Nanobody variants against a MafI family immunity protein

The target is a MafI family immunity protein from Chloroflexota: MILTRQTVSDKLLEYLNQHITLADLVDWAENTFVDGVLEPDEDVDLLNDILGYLAAADTAQFPLTWDVCADFLDKLGVKVQVVAVRQAS

The starting binder is a nanobody, numbered sequentially along its chain: QVQLQESGGGLVQAGGSLRLSCAASGYTNYVGAMGWYRQAPGKEREFVAAIFGKGRTSYADSVKGRFTISRDNAKNTVYLQMNSLKPEDTAVYYCAALKVLRGGKETYWGQGTQVTVSS

Modelled complex:
Amino acid sequence: MILTRQTVSDKLLEYLNQHITLADLVDWAENTFVDGVLEPDEDVDLLNDILGYLAAADTAQFPLTWDVCADFLDKLGVKVQVVAVRQAS
Amino acid sequence: QVQLQESGGGLVQAGGSLRLSCAASGYTNYVGAMGWYRQAPGKEREFVAAIFGKGRTSYADSVKGRFTISRDNAKNTVYLQMNSLKPEDTAVYYCAALKVLRGGKETYWGQGTQVTVSS
């Protein structure tokens, strides 16, 4: 599997959009951290740090909170903004 | 296949400080997190502090504000600075490393270093 910043940000967004569970994300990260092949010129340290954290995110010590997700997405080149829409009555 | 060696333990008076070190060796690739746990006599091992990647940290409530974890990734070494020590901090302190494996994770433990805080 060829890894880029977009590969990692897309998977994290799948989780945030509730298309996959935390368990799915953690499992993907564990396999990708071990098996992934980074595209040339990618920031190896950045991608490994993020993937390694995601692989540990099912532990109490390393919770995957919103602020962590936003920080990771920013470092991966994705700006996120929370938009709340009032429900129609 | 990951070996952890703690150092820096000892006897100190209440209010004092100690700095623990833990050096990782062996097959340390895919070690994503390092941290400290402690075990007092007759008690279960409890989490103290952990550090991941480029400085994301987690602390047990009982040590927040007094203990600081840091990591030198170039040396595969983690440090625990312990300030304002209390007798309740007396325990064997264990270094832990979390290595990511295909489809899982594995935790490696050091042999422990004794910290004794006298009143």

All structures and binding effects described here are computed, not measured.

The first design carries K54D in the binder's CDR2, a substitution predicted to enhance affinity. The lysine only grazes target D45 and D49, whereas the aspartate rests against D49. Charge does not explain the gain, since neighbouring acidic groups should repel. This design becomes the template, the best so far and the basis for further substitutions.

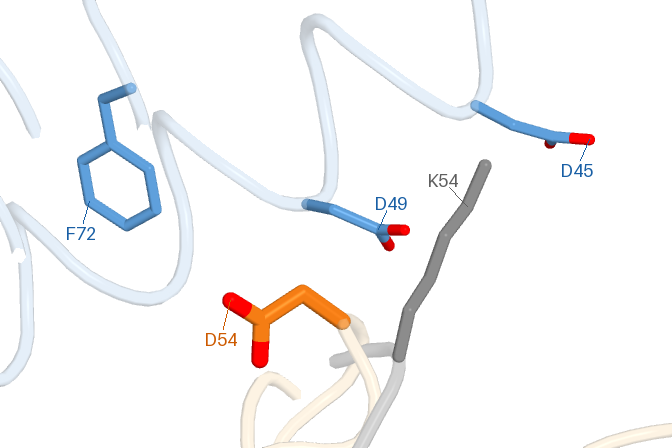
Binder K54D beside target D45, D49 and F72, with the old side chain gray, the new one orange and target residues blue. Only one of the repeated predictions is pictured each time, with dashes for its possible hydrogen bonds; the description keeps to bonds found in a majority of the models.

With R56W and K105N introduced, the binder's predicted affinity falls sharply. In the template, CDR2 residue R56 lies against target Y53 and V68 and forms a salt bridge with D71. Binder K105, in CDR3, pairs with target E30 and D58 and hydrogen bonds to the backbone of A55. The variant cannot be placed reliably on the target, so its contacts are unknown. Losing these charge pairs is a plausible cause, and the template stays.

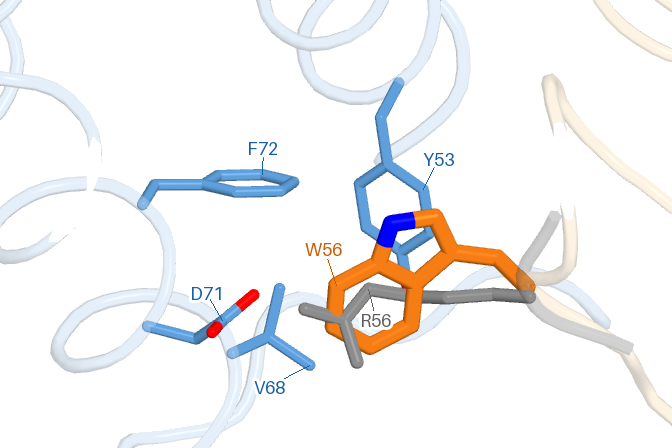
Binder R56W, laid onto the earlier design's pose, near target Y53, V68, D71 and F72.

F52M and G53N together in CDR2 likely make a far better binder than the template. The methionine keeps the phenylalanine's contacts with target Y53 and F62 and also reaches A56, while binder S58 gains contact with target F62. Binder position 53 only brushes target D49 before and after. A flexible side chain may fit better between the aromatic rings, though the asparagine could also matter by shaping the loop. Both substitutions enter the template.

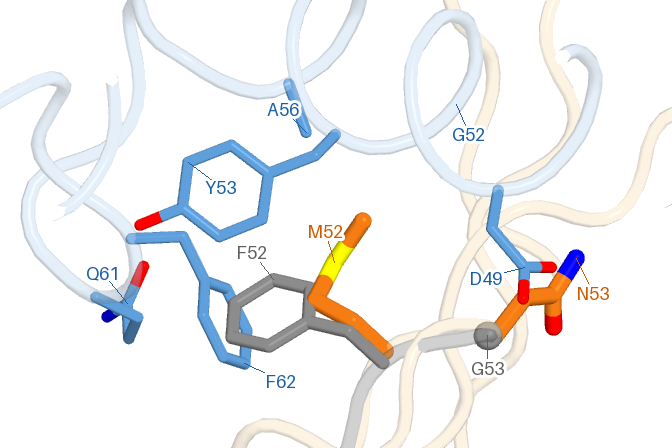
Binder F52M and G53N with target D49, Y53, A56 and F62.

The pairing of M52V with G104A is predicted to reduce affinity greatly. The shorter valine holds target Y53 and F62 but loses A56. In CDR3, the alanine keeps the glycine's backbone hydrogen bond to target E30, while binder R102 loses contact with target V34. These modest changes do not readily explain so large a drop, and neither substitution is kept.

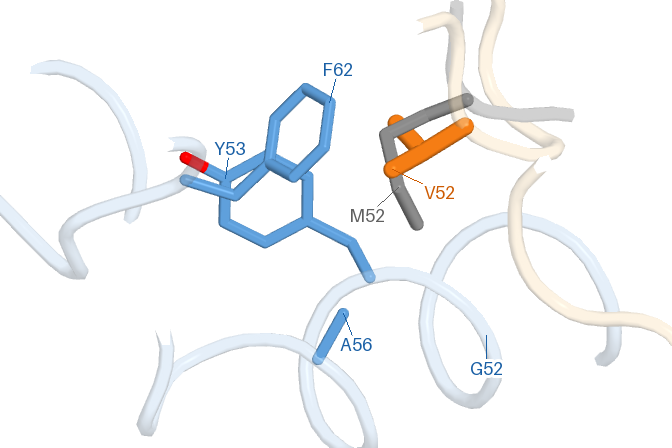
Binder M52V with target G52, Y53, A56 and F62.

When Y30L and A50I are introduced, modelled affinity drops steeply. In CDR1, the leucine still meets target F33 and V34 but lacks the tyrosine's hydrogen bond to the V34 backbone. In CDR2, the isoleucine touches target Q61 as well as F62, while binder S58 loses target F62 and binder R56 loses target V68. The missing bond or crowding near F62 could be responsible. The template is unchanged.

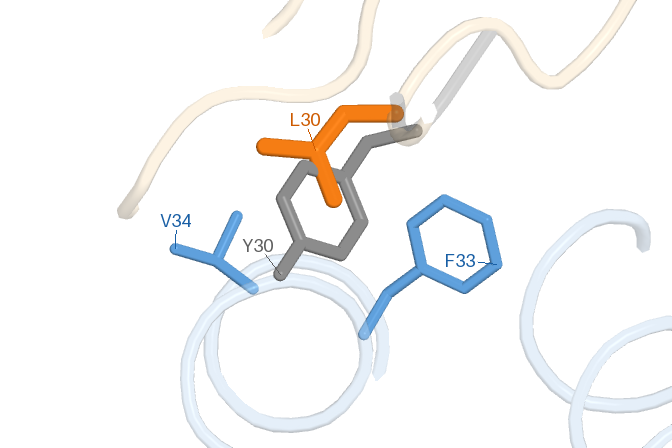
Binder Y30L with target F33 and V34.

T57F and S58F in CDR2 likely give a much poorer binder than the template. Binder position 57 loses its faint contact with target F62. At position 58, the serine's hydrogen bond to the target Q61 backbone gives way to a ring lying against target Y53, F62 and P63. Binder M52 also loses target A56, and binder R102 loses target V34. The new packing apparently cannot make up for these losses, and the pair is set aside.

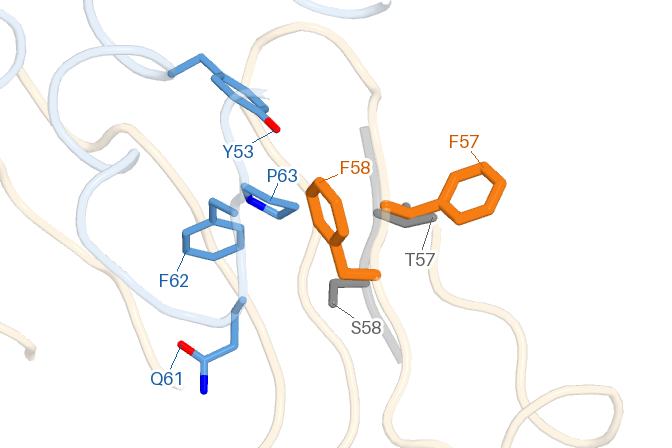
Binder T57F and S58F with target Y53, Q61, F62 and P63.

The M52A and N53W design is computed to be affinity-neutral. The alanine retains target Y53 and F62 but no longer reaches A56. The tryptophan spreads over target F33, D49 and G52, where the asparagine only skimmed D49. Added packing at one position may offset a loss at the other, or both changes may matter little. The template remains as it is.

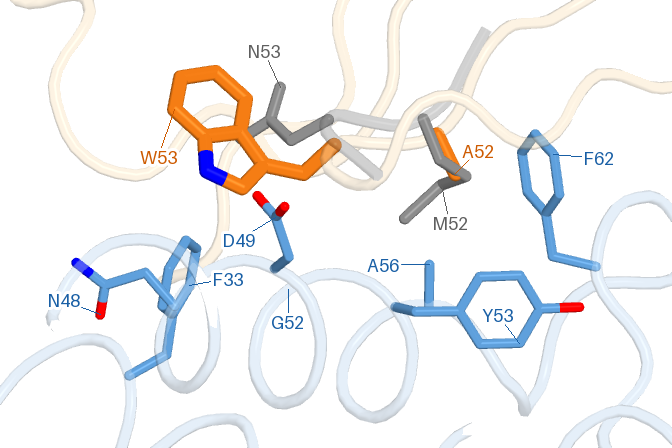
Binder M52A and N53W with target F33, D49, G52, Y53, A56 and F62.

With S58L alone, the binder's expected affinity falls a long way. The leucine still touches target Q61 but loses both the hydrogen bond to its backbone and the contact with F62. A new hydrogen bond from binder Y37 to target Q61 and a contact from binder A33 to target F62 do not compensate. This isolated substitution suggests that the site needs serine's small size, its hydroxyl or both. The template keeps S58.

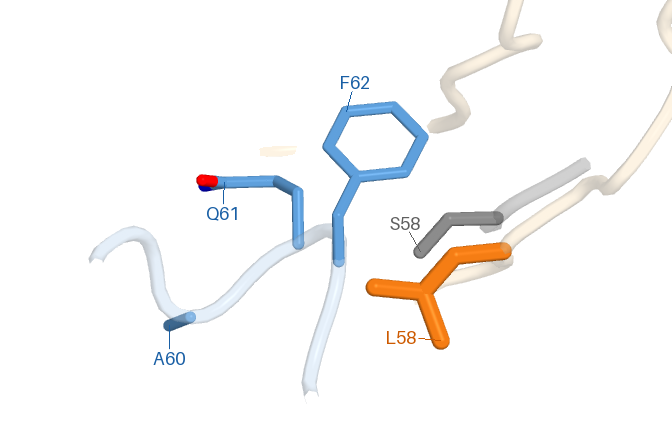
Binder S58L with target A60, Q61 and F62.

Y30H and G32I in CDR1 likely produce a better binder than the template. The histidine stays against target F33 and V34, although the tyrosine's hydrogen bond is gone. The glycine has no consistent target contact, whereas the isoleucine settles against target F33, G52, A55 and A56. Binder V100 also trades target A55 for V34. Covering this nonpolar patch with isoleucine is a plausible source of the gain, but its effect cannot be separated from the histidine's. Both join the template.

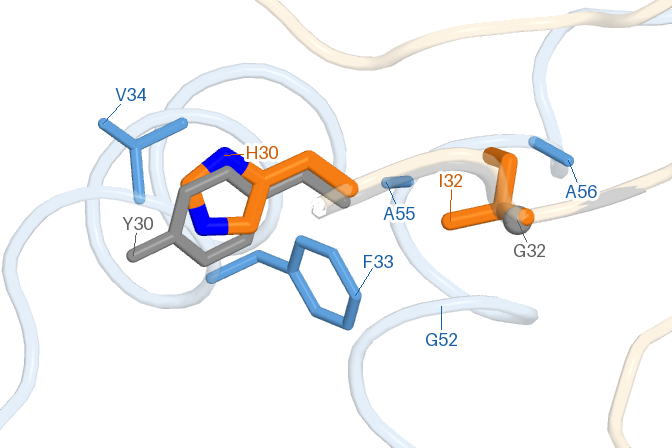
Binder Y30H and G32I with target F33, V34, G52, A55 and A56.

For the modelled complex, binder D54G is an affinity-neutral change. The aspartate's contact with target D49 dwindles to a light touch with glycine. Since the side chain seems dispensable, the earlier K54D gain may owe more to removing lysine than to adding aspartate. The template retains D54.

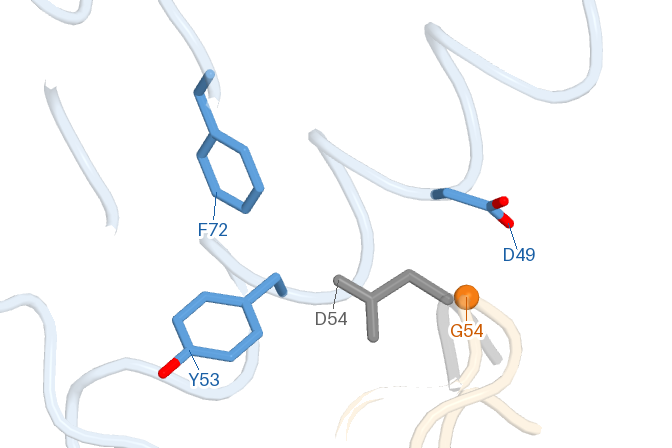
Binder D54G with target D49, Y53 and F72.

With L101M introduced in CDR3, predicted affinity holds steady. The leucine scarcely reaches target V34, and the methionine only brushes target E30 and V34. Exchanging nonpolar side chains at the edge of the interface appears to matter little, and the template is unchanged.

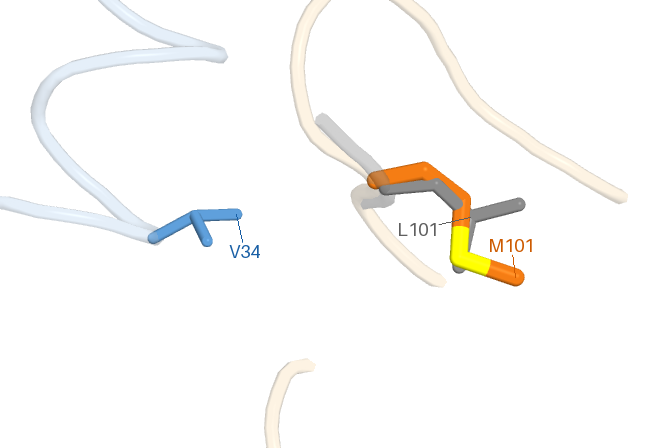
Binder L101M with target V34.

L98F, also in CDR3, likely leaves the binder on par with the template. The leucine makes marginal contact with target A56, and the phenylalanine finds no lasting partner on the target. The larger ring seems to add nothing to the interface and is not carried forward.

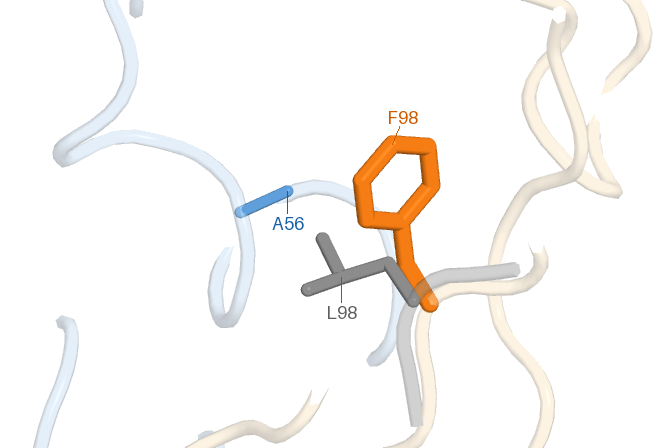
Binder L98F with target A56.

Combining H30G with M52A is predicted to be neutral for affinity. The glycine gives up target V34 and only grazes F33, while the alanine keeps target Y53 and F62 but loses A56. New contacts from binder A33 to target F62 and from binder D54 to target Y53 may compensate. Neither larger side chain appears essential in this template, which stays in place.

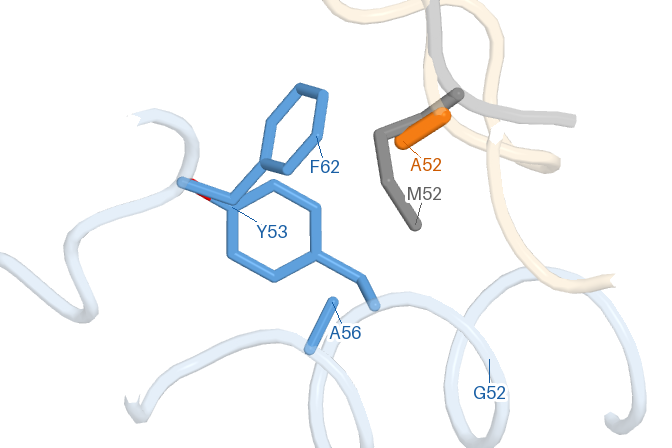
Binder M52A with target G52, Y53, A56 and F62.

Once R56W and S58Y are introduced, computed affinity declines sharply. The tryptophan lies against target Y53, V68, D71 and F72 but cannot reproduce the arginine's salt bridge to D71. The tyrosine hydrogen bonds to target Y53 and touches F62 and P63, giving up the serine's bond to the target Q61 backbone. Aromatic packing seems a poor replacement for these polar interactions, although a bulky residue at binder position 58 might account for the drop alone. Neither substitution is kept.

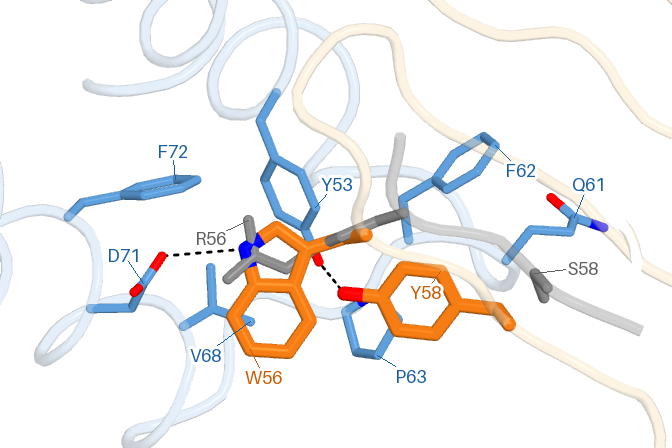
Binder R56W and S58Y with target Y53, Q61, F62, P63, V68, D71 and F72.

M52V by itself likely gives a binder comparable to the template. The valine again keeps target Y53 and F62 and loses A56. The earlier drop with M52V and G104A may therefore reflect the alanine or the combination. Alternatively, binder I32, which now also covers target A56, may make the methionine less important. The template keeps M52.

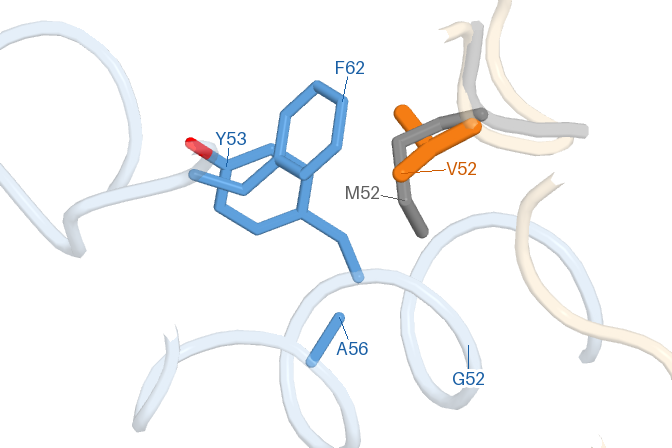
Binder M52V among target G52, Y53, A56 and F62.

The binder's G104R variant is expected to be affinity-neutral. In this template the glycine hardly meets target E30, while the arginine hydrogen bonds to it through its own backbone. The charged side chain forms no salt bridge, which may explain the lack of benefit. The template stays.

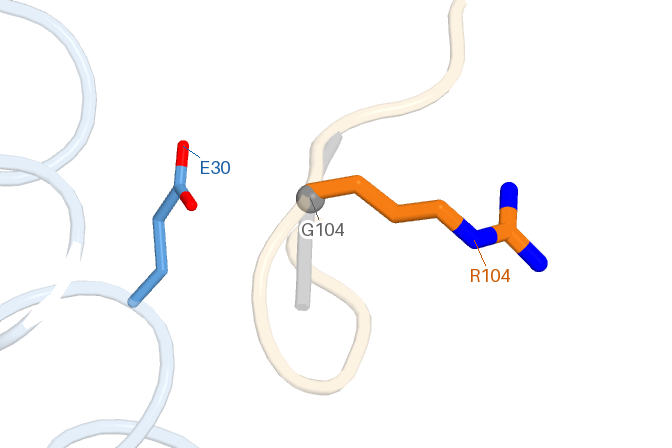
Binder G104R with target E30.

With G104N introduced, modelled affinity stays about level, and the template is retained. The asparagine makes the same backbone hydrogen bond to target E30. As with arginine, binder K105 gains target A56 and binder V100 loses target V34. Position 104 tolerates both larger residues here, so bulk alone is an unlikely explanation for the earlier result with M52V and G104A.

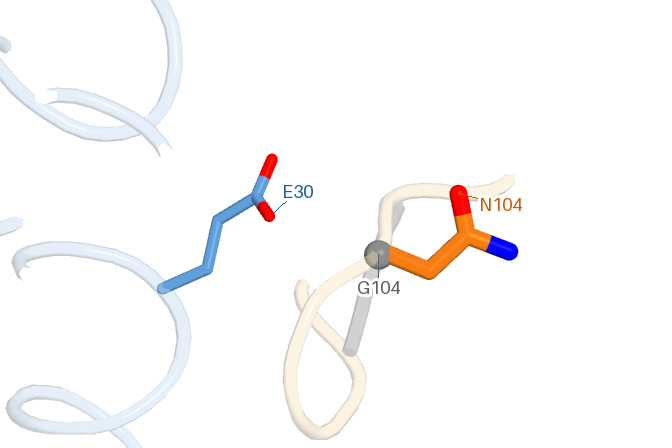
Binder G104N with target E30.

The best design overall carries Y30H, G32I, F52M, G53N and K54D. It is predicted to bind far better than the starting nanobody, and its interface is modelled with confidence.

Its sequence is: QVQLQESGGGLVQAGGSLRLSCAASGYTNHVIAMGWYRQAPGKEREFVAAIMNDGRTSYADSVKGRFTISRDNAKNTVYLQMNSLKPEDTAVYYCAALKVLRGGKETYWGQGTQVTVSS

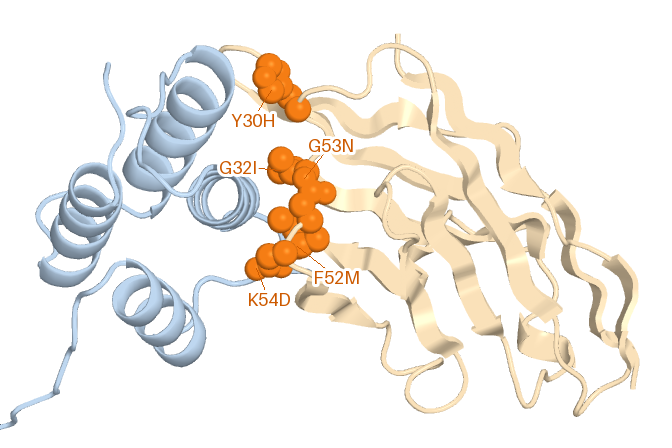
The whole final complex, with the target pale blue, the binder pale orange and side chains that differ from the start as orange spheres.

Against this target, the predictions favor nonpolar packing supported by specific polar contacts. Binder H30, I32 and V100 cover the patch around target F33 and V34, with the hydrophobic I32 extending to target G52, A55 and A56. Binder A50 and M52 meet target F62, and M52 also reaches target Y53 and A56. Position 52 suits methionine and, in the best design, accepts smaller nonpolar residues. Binder positions 54, 98, 101 and 104 also show some latitude, though aspartate is preferred to lysine at 54.

The clearest predicted preference is for serine at binder position 58, hydrogen bonded to the target Q61 backbone, since every design with a bulky residue there fares far worse. The predictions also favor keeping positive side chains at binder 56, facing target D71, and binder 105, facing target E30 and D58, though that evidence comes from paired substitutions. Binder R102 pairs with target D35 but is never varied. The changes to avoid are enlarging S58, trading the salt bridges for neutral side chains and, less certainly, adding bulk at binder A50.